# Redesigning a nanobody against the twitching motility protein PilT

The target is the twitching motility protein PilT from Chloroflexota, and the binder is a nanobody. Residues are numbered sequentially along each chain as shown.

Target sequence: MANYIVDASIVIEYLITGPYTPNVQAFFNQITNADRLTVPEFCLLECTNVIWKQVRFSGMSRGDAEELLWVLRTLKLRRAPMKRLLDRALDIALNNTLAVYDSGYVALALHYGYPLISIDQPQIRAATAEGVTLIPVSHFK

Starting binder sequence: EVQLVESGGGLVQTGDSLRLSCAASGSSIAGLDVAWFRQAPGKQRELVARVDDDDSTGYADFAKVRFTISRDTAKQTVYLQMSSLRPEDTAVYYCAVAKLFRTYWGQGTQVTVSS

Modelled complex:
Amino acid sequence: MANYIVDASIVIEYLITGPYTPNVQAFFNQITNADRLTVPEFCLLECTNVIWKQVRFSGMSRGDAEELLWVLRTLKLRRAPMKRLLDRALDIALNNTLAVYDSGYVALALHYGYPLISIDQPQIRAATAEGVTLIPVSHFK
Amino acid sequence: EVQLVESGGGLVQTGDSLRLSCAASGSSIAGLDVAWFRQAPGKQRELVARVDDDDSTGYADFAKVRFTISRDTAKQTVYLQMSSLRPEDTAVYYCAVAKLFRTYWGQGTQVTVSS
Repeated sequence: MANYIVDASIVIEYLITGPYTPNVQAFFNQITNADRLTVPEFCLLECTNVIWKQVRFSGMSRGDAEELLWVLRTLKLRRAPMKRLLDRALDIALNNTLAVYDSGYVALALHYGYPLISIDQPQIRAATAEGVTLIPVSHFK
Repeated sequence: EVQLVESGGGLVQTGDSLRLSCAASGSSIAGLDVAWFRQAPGKQRELVARVDDDDSTGYADFAKVRFTISRDTAKQTVYLQMSSLRPEDTAVYYCAVAKLFRTYWGQGTQVTVSS
């Protein structure tokens, strides 16, 4: 049984092909029903905004966007409430010059004691500074 | 591991009704996300209707009034009831099921609506 905090960058890489998509696919292929992938409650909306940007700025069709949204909705991601973590998220953001939304993932990893998987370099640096265990995406396949 | 076979398509006239069926095997569909998509010639595949893992439903704007998605876990079947069909509904209709972090697709069933 493995528990991970998953950054939006990993979910987005799964939905929209990028340089790490094979590694992210390998990661998700290893996940069983006994494993838990946890995200902040706002993660799905963050990912939805990225899909919207694909339509608005990158020529994605509405049909393709709707299919990606359906896939996003189907991912078995445990959504964690963030109200109790706001103080910690703000502290991490201020200490590391990191956006609060990115710091929320680091705060969540500290709260649960779970490793963080991410491809966002500023977030990875902040997570390291805060003592979060990081799993490099290249570790998968 | 989930296998899906769609059926019930065919040639119909404008205004007709049609029920599509999607038979699932290899896993129970209870508590899984299921959906119908369609793809018209020369167009991108688009969502028609979905049933979420909590049995809530969602519909594309063109389907909200005319189509109903349902699932029957005892029969391991997902249905799309279509009414008031129009020529623009002509497409291959695909059933999809999500399990864990994988999406399974059927081969599709053709619906053709004549004027």

The structures described here, and the direction of every change in binding, were computed; none was confirmed by measurement.

## Step 1: Ala98Gly

The starting design was the first incumbent, meaning the best design so far. This replacement fell in CDR3, where the binder's Ala98 rested against Trp70 and Thr74, both on a helix of the target.

The Ala98Gly variant, set against the incumbent, was a stronger predicted binder of the target, and it became the new incumbent. Gly98 made only slight contact with Trp70 and Thr74, and the binder's Gln44 lost its contact with the target's Asp64. Since contact shrank, the likely gain was relief from crowding beside Trp70.

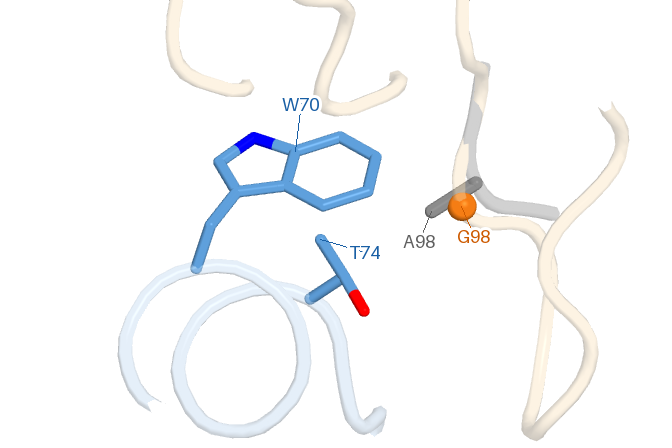
Close-up of Ala98Gly, with the old side chain in gray, the new one in orange and the target's Trp70 and Thr74 in blue. Here and below, any dashes link polar atoms that lie close in one sampled model; the text counts only contacts that most of the models share.

## Step 2: Val34Ile and Gly98Leu

Two replacements came together. The binder's Val34, in CDR1, grazed the target's Trp70, while Gly98, in CDR3, lay lightly near Trp70 and Thr74. Both new side chains were larger and still hydrophobic.

Basically, the pair pushed predicted binding sharply downward, and the incumbent stayed. The model could not settle on a placement for this variant, so there were no new contacts to read. Added bulk close to Trp70 may have been the problem, but the pair does not show which replacement mattered more.

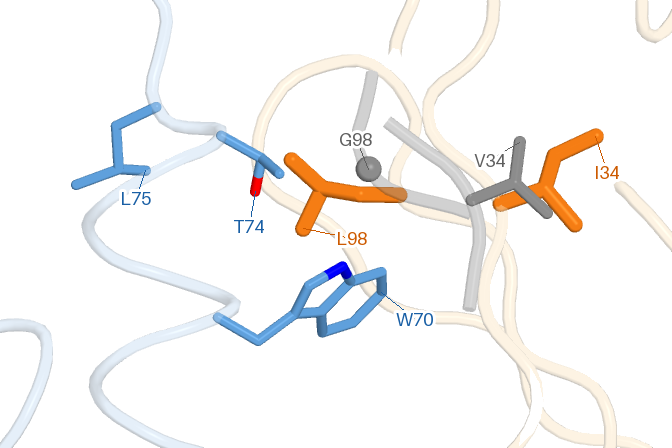
Close-up of Val34Ile and Gly98Leu, with the target's Trp70, Thr74 and Leu75.

## Step 3: Arg50Gln and Ala96Phe

The binder's Arg50, in CDR2, lay along the target's Trp70 with its positive charge close to that of the target's Arg73. Ala96, in CDR3, also touched Trp70. The first replacement removed a charge; the second put a large aromatic ring where there had been a methyl group.

The binder with both replacements was expected to bind the target far less avidly than the incumbent, which was kept. Again no reliable placement emerged. The phenyl ring may have been too large for its site, though this step alone could not separate it from the loss of Arg50.

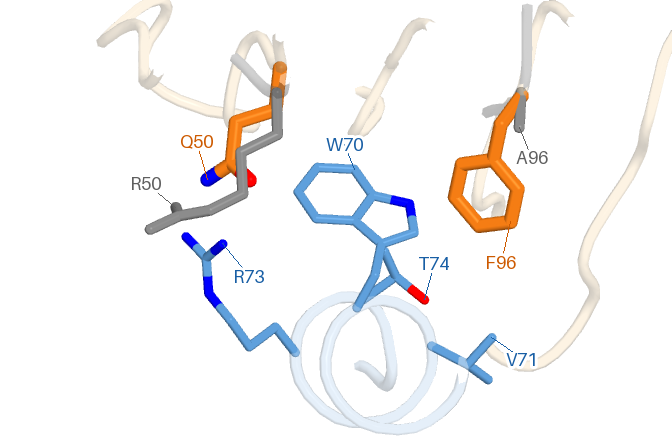
Close-up of Arg50Gln and Ala96Phe, with the target's Trp70, Val71, Arg73 and Thr74.

## Step 4: Leu100His

The binder's Leu100, in CDR3, sat against Thr32 and Asn33 in a loop of the target, and its backbone hydrogen-bonded with the backbone of the target's Lys76. Histidine brought a polar ring in place of a greasy chain.

In the model, Leu100His rendered the binder much less sticky toward the target, so the incumbent was unchanged. His100 gained a hydrogen bond to Asn33 but lost both the contact with Thr32 and the backbone link to Lys76. The neighboring Phe101 of the binder also lost its contact with the target's Leu77. The new polar bond probably did not repay those losses.

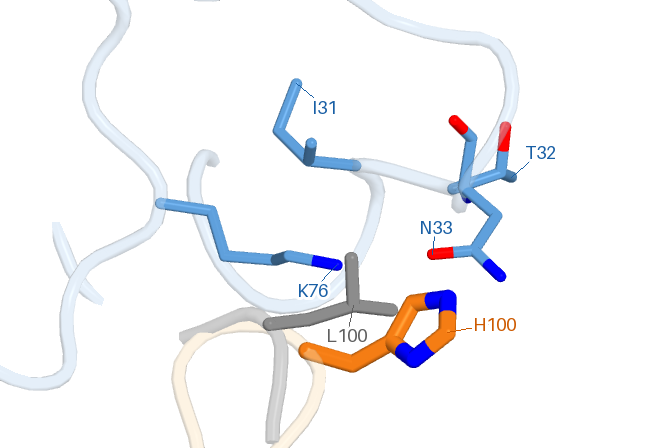
Close-up of Leu100His, with the target's Ile31, Thr32, Asn33 and Lys76.

## Step 5: Val97Trp and Thr103Gly

Both replacements were in CDR3. The binder's Val97 only brushed the target's Trp70, whereas Thr103 rested against it. One position received a very large side chain and the other lost its side chain altogether.

The double variant was thought to leave this binder far less able to bind the target, and it was not carried forward. The model gave no dependable placement. Too much bulk at 97, too little contact at 103, or both could be responsible.

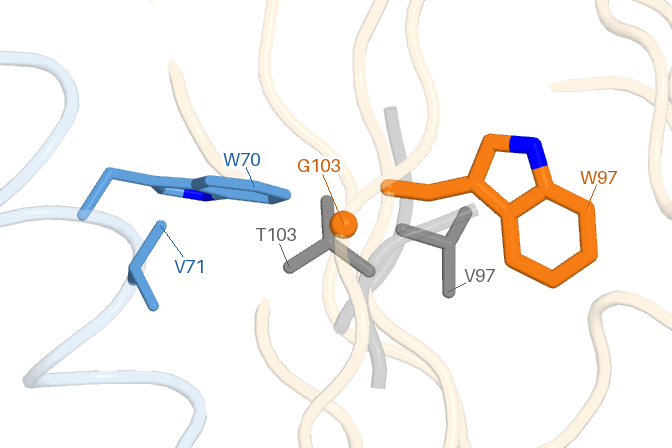
Close-up of Val97Trp and Thr103Gly, with the target's Trp70 and Val71.

## Step 6: Phe101Thr

The binder's Phe101, in CDR3, reached into a largely hydrophobic patch of the target formed by Phe28, Ile31, Leu37, Leu75, Leu77 and the chain of Lys76. Its backbone also hydrogen-bonded to the target's Tyr14. Threonine is smaller and partly polar.

The Phe101Thr variant, set against the incumbent, was a weaker predicted binder of the target, and the incumbent remained. Thr101 kept the backbone bond to Tyr14, and its side chain gained a hydrogen bond to the backbone of Phe28. Of the patch, however, it touched only Phe28 and Ile31. Lost hydrophobic contact is the likely reason.

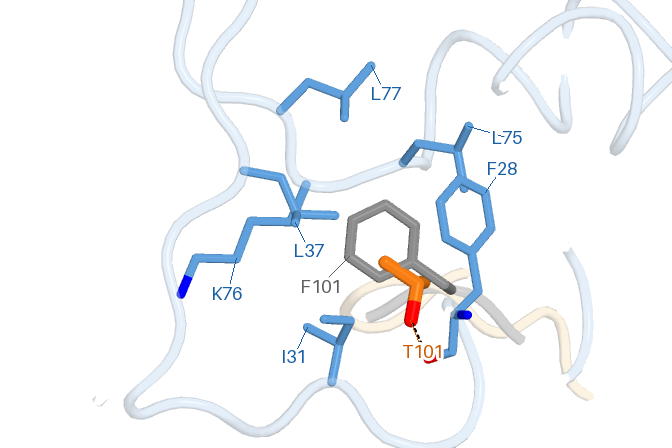
Close-up of Phe101Thr, with the target's Phe28, Ile31, Leu37, Leu75, Lys76 and Leu77.

## Step 7: Phe101Met

The same binder residue, Phe101, was replaced again, with the same starting contacts: the hydrophobic patch and the backbone bond to the target's Tyr14. Methionine is hydrophobic too, but it has a flexible chain rather than an aromatic ring.

Basically, Phe101Met pushed predicted binding upward, and this variant became the incumbent. Met101 touched all the same patch residues and kept the bond to Tyr14. The listed contacts therefore do not explain the gain; they show only that methionine could fill the role of the ring.

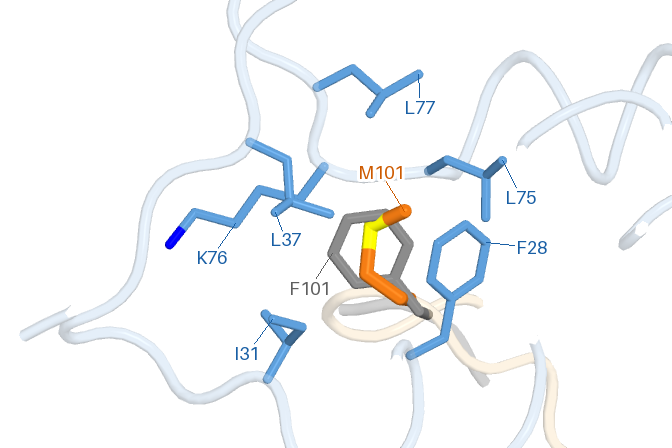
Close-up of Phe101Met, with the target's Phe28, Ile31, Leu37, Leu75, Lys76 and Leu77.

## Step 8: Ala35Arg and Ala96Val

The binder's Ala35, in CDR1, and Ala96, in CDR3, both lay against the target's Trp70. The first became a long, positively charged residue, the second a modestly larger hydrophobic one.

The binder with both replacements was expected to bind the target far less avidly than the incumbent, which stayed in place. No trustworthy placement was found. Two small residues beside Trp70 had grown at once, so crowding is a reasonable suspicion, but the blame cannot be divided from this step.

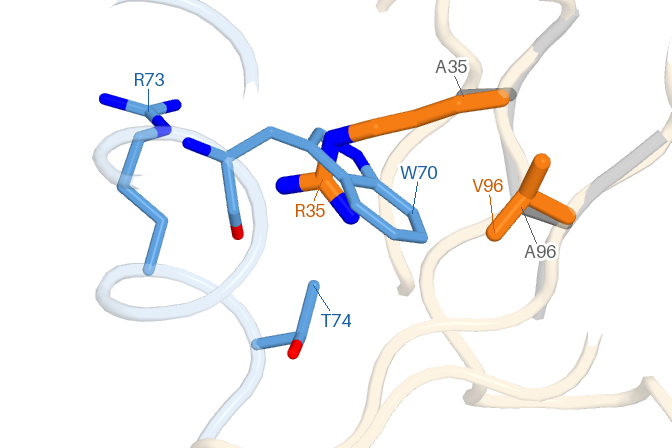
Close-up of Ala35Arg and Ala96Val, with the variant laid onto the earlier design's pose and the target's Trp70, Arg73 and Thr74 drawn.

## Step 9: Asp53Pro and Thr103Val

In the incumbent, the binder's Asp53, in CDR2, had no steady contact with the target. Thr103, in CDR3, rested against the target's Trp70. Proline removed a charge at 53, and valine replaced a hydroxyl group with a methyl group at 103.

In the model, the pair rendered the binder stickier toward the target, and both replacements were carried forward in a new incumbent. Pro53 still made no steady contact, while Val103 touched Val71 as well as Trp70. Greater hydrophobic contact at 103 may have helped, but the two replacements were never separated, so the credit remains shared.

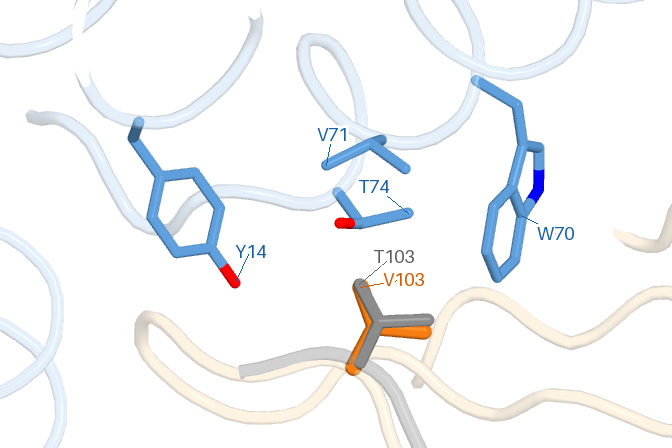
Close-up of Thr103Val, with the target's Tyr14, Trp70, Val71 and Thr74.

## Step 10: Met101Phe

This replacement returned phenylalanine to position 101, now alongside Pro53 and Val103. The binder's Met101 covered the target's Phe28, Ile31, Leu37, Leu75, Lys76 and Leu77.

The Met101Phe variant was thought to leave this binder less able to bind the target, so methionine stayed. Phe101 touched the same patch and regained a backbone hydrogen bond to Tyr14. Next to it, though, the binder's Arg102 lost its hydrogen bond and its contact with the target's Asn29, which may account for the decline.

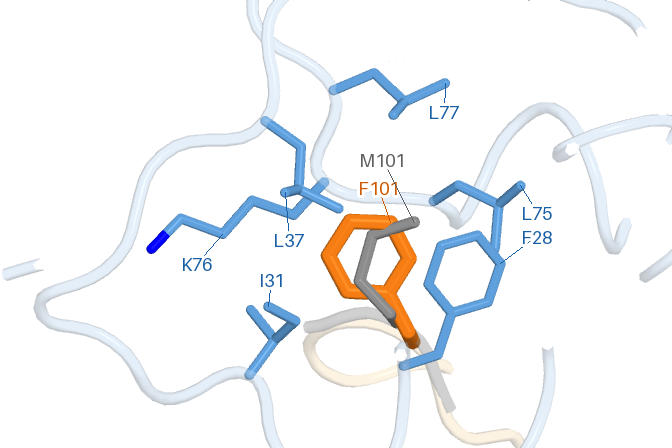
Close-up of Met101Phe, with the target's Phe28, Ile31, Leu37, Leu75, Lys76 and Leu77.

## Step 11: Val97Leu

The binder's Val97, in CDR3, made only slight contact with the target's Trp70. Leucine is slightly larger and equally greasy.

The Val97Leu variant, set against the incumbent, was an equivalent predicted binder of the target, and it was not carried forward. Leu97 also just grazed Trp70. A small change in size at a position with so little contact would be expected to matter little.

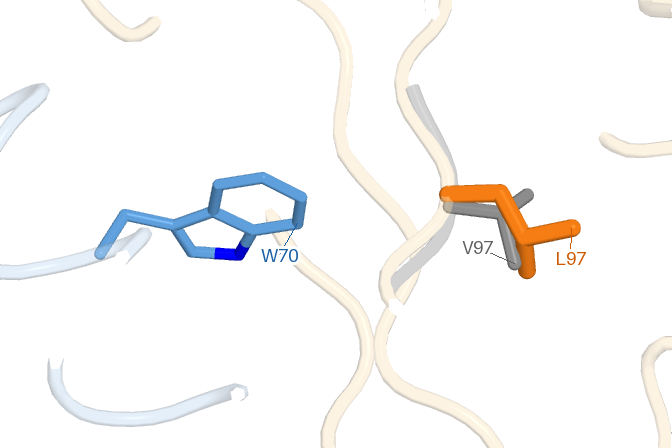
Close-up of Val97Leu, with the target's Trp70.

## Step 12: Arg50Thr

The binder's Arg50, in CDR2, lay along the target's Trp70 with its charge near the like charge of Arg73. Threonine is shorter and neutral.

Basically, Arg50Thr pushed predicted binding nowhere, and the incumbent kept its arginine. Thr50 still touched Trp70, and the like-charge pairing was gone. Relief from that repulsion may have offset the loss of a longer side chain.

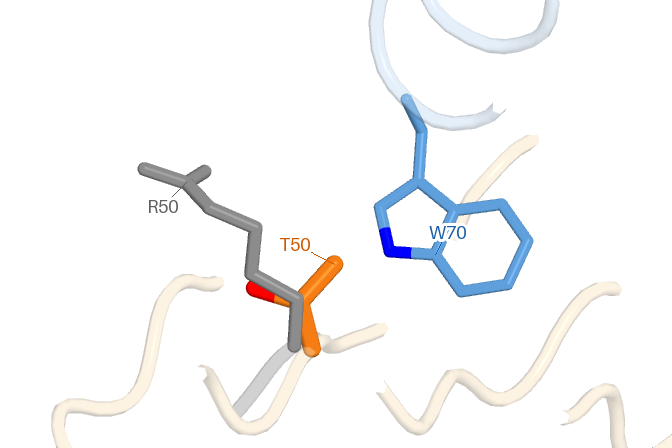
Close-up of Arg50Thr, with the target's Trp70.

## Step 13: Asp33Arg

The binder's Asp33, in CDR1, sat against the target's Trp70 and Thr74, in a region that also holds the positively charged Arg73 and Lys76. This replacement reversed the charge.

The binder with Asp33Arg was expected to bind the target far less avidly than the incumbent, which was retained. Arg33 hydrogen-bonded to the backbone of Arg73 and touched Arg73 and Thr74, but it lost Trp70 and brought a like charge close to Arg73. Repulsion probably outweighed the new bond.

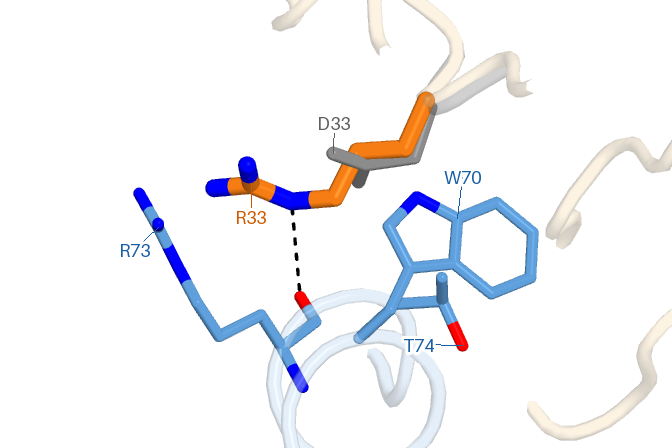
Close-up of Asp33Arg, with the target's Trp70, Arg73 and Thr74.

## Step 14: Ala35Val

The binder's Ala35, in CDR1, rested against the target's Trp70. Valine added a little hydrophobic bulk.

In the model, Ala35Val rendered the binder less sticky toward the target, and alanine stayed. Val35 still touched Trp70, so the contacts do not explain the loss; a tight fit at this site is one possibility.

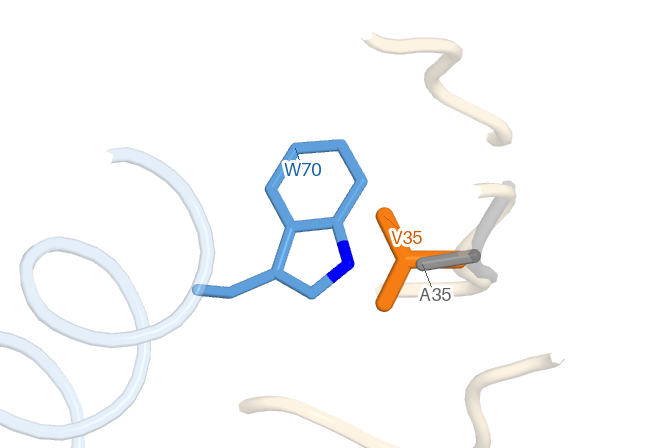
Close-up of Ala35Val, with the target's Trp70.

## Step 15: Gly98Gln

The binder's Gly98, in CDR3, lay lightly near the target's Trp70 and Thr74. Glutamine offered a long polar side chain.

The Gly98Gln variant was thought to leave this binder far less able to bind the target, and the incumbent held. This came despite new contacts: Gln98 touched Trp70, Thr74 and Leu75 and hydrogen-bonded to Thr74, while the binder's Leu100 gained contact with Lys76. Arg102, however, lost its hydrogen bond to Asn29. The larger side chain may have disturbed the loop's fit.

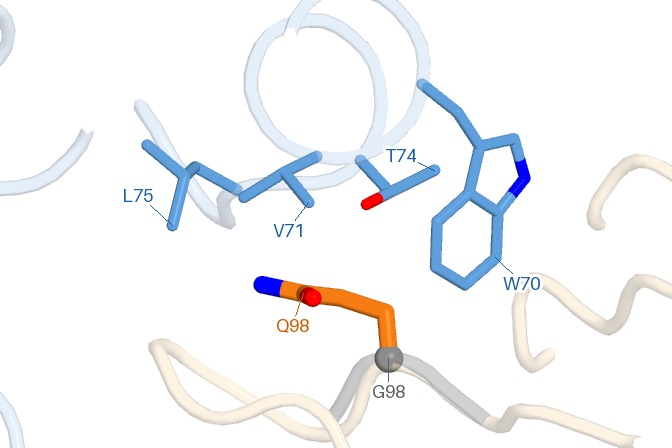
Close-up of Gly98Gln, with the target's Trp70, Val71, Thr74 and Leu75.

## Step 16: Met101Val

The binder's Met101, in CDR3, covered the full patch of Phe28, Ile31, Leu37, Leu75, Lys76 and Leu77 on the target. Valine is hydrophobic but shorter.

The Met101Val variant, set against the incumbent, was a much weaker predicted binder of the target, and methionine was kept. Val101 no longer touched Lys76 or Leu77, and the hydrogen bond from Arg102 to Asn29 disappeared. The shorter side chain probably filled the patch less well.

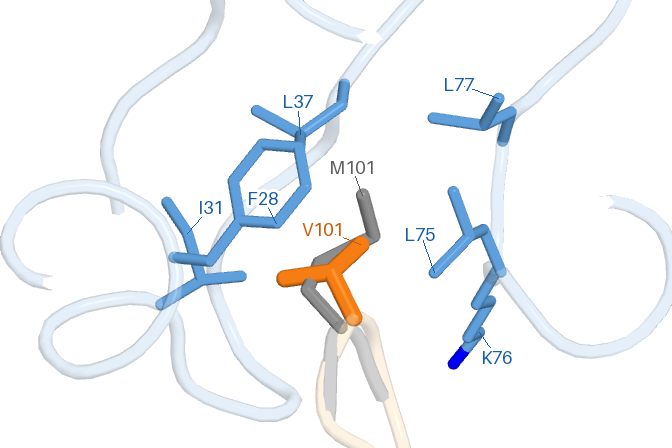
Close-up of Met101Val, with the target's Phe28, Ile31, Leu37, Leu75, Lys76 and Leu77.

## Step 17: Ala96Ile

The binder's Ala96, in CDR3, rested against the target's Trp70. Isoleucine kept the hydrophobic character but added considerable bulk.

Basically, Ala96Ile pushed predicted binding sharply downward, and the incumbent stood. Ile96 still touched Trp70, so lost contact is not the explanation; crowding is the likelier one.

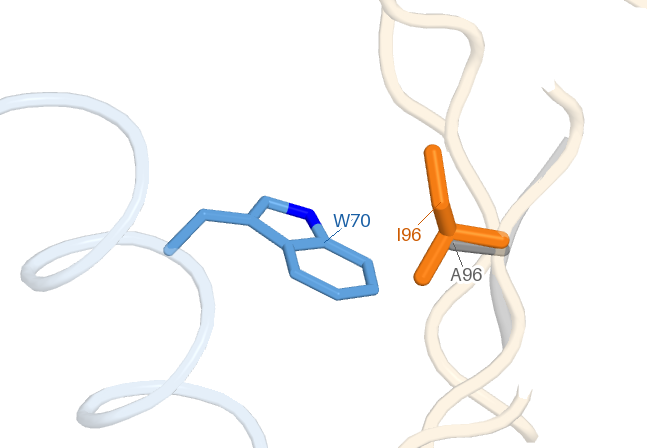
Close-up of Ala96Ile, with the target's Trp70.

## The final design

The best design overall was the incumbent from step 9, which carried Ala98Gly, Phe101Met, Asp53Pro and Thr103Val. It was predicted to bind far better than the starting design, and the model placed its interface with confidence.

Final binder sequence: EVQLVESGGGLVQTGDSLRLSCAASGSSIAGLDVAWFRQAPGKQRELVARVDPDDSTGYADFAKVRFTISRDTAKQTVYLQMSSLRPEDTAVYYCAVGKLMRVYWGQGTQVTVSS

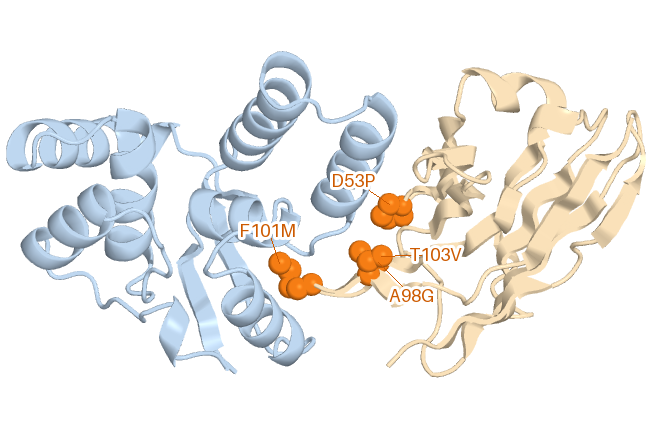
The whole final complex, with the target in pale blue, the binder in pale orange and the side chains that differ from the start as orange spheres.

## What this target wants from a binder

The predictions favor a long hydrophobic side chain at binder position 101, facing the target's Phe28, Ile31, Leu37, Leu75 and Leu77. Methionine did best there, phenylalanine was workable, and the shorter threonine and valine fell behind. Beside it, leucine at 100 was favored over histidine, and Arg102 appears useful for its bond to Asn29.

Around the target's Trp70, the predictions favor small residues: glycine at 98 and alanine at 35 and 96. Larger side chains at these positions fared worse each time, although some were tried only in pairs. Position 103 may suit valine, a lesson tied to the simultaneous change at 53. Position 97 accepted leucine as readily as valine, while tryptophan there was tried only in a failing pair.

Charge matters as well. Near the target's Arg73 and Lys76, the predictions favor keeping Asp33 and avoiding a positive charge there. Arginine at 50 was tolerated but not needed, since threonine did as well. Two salt bridges, from the binder's Asp52 to Arg73 and from its Arg45 to Glu67, match the target's charges and seem sensible to keep, though neither was tested by replacement.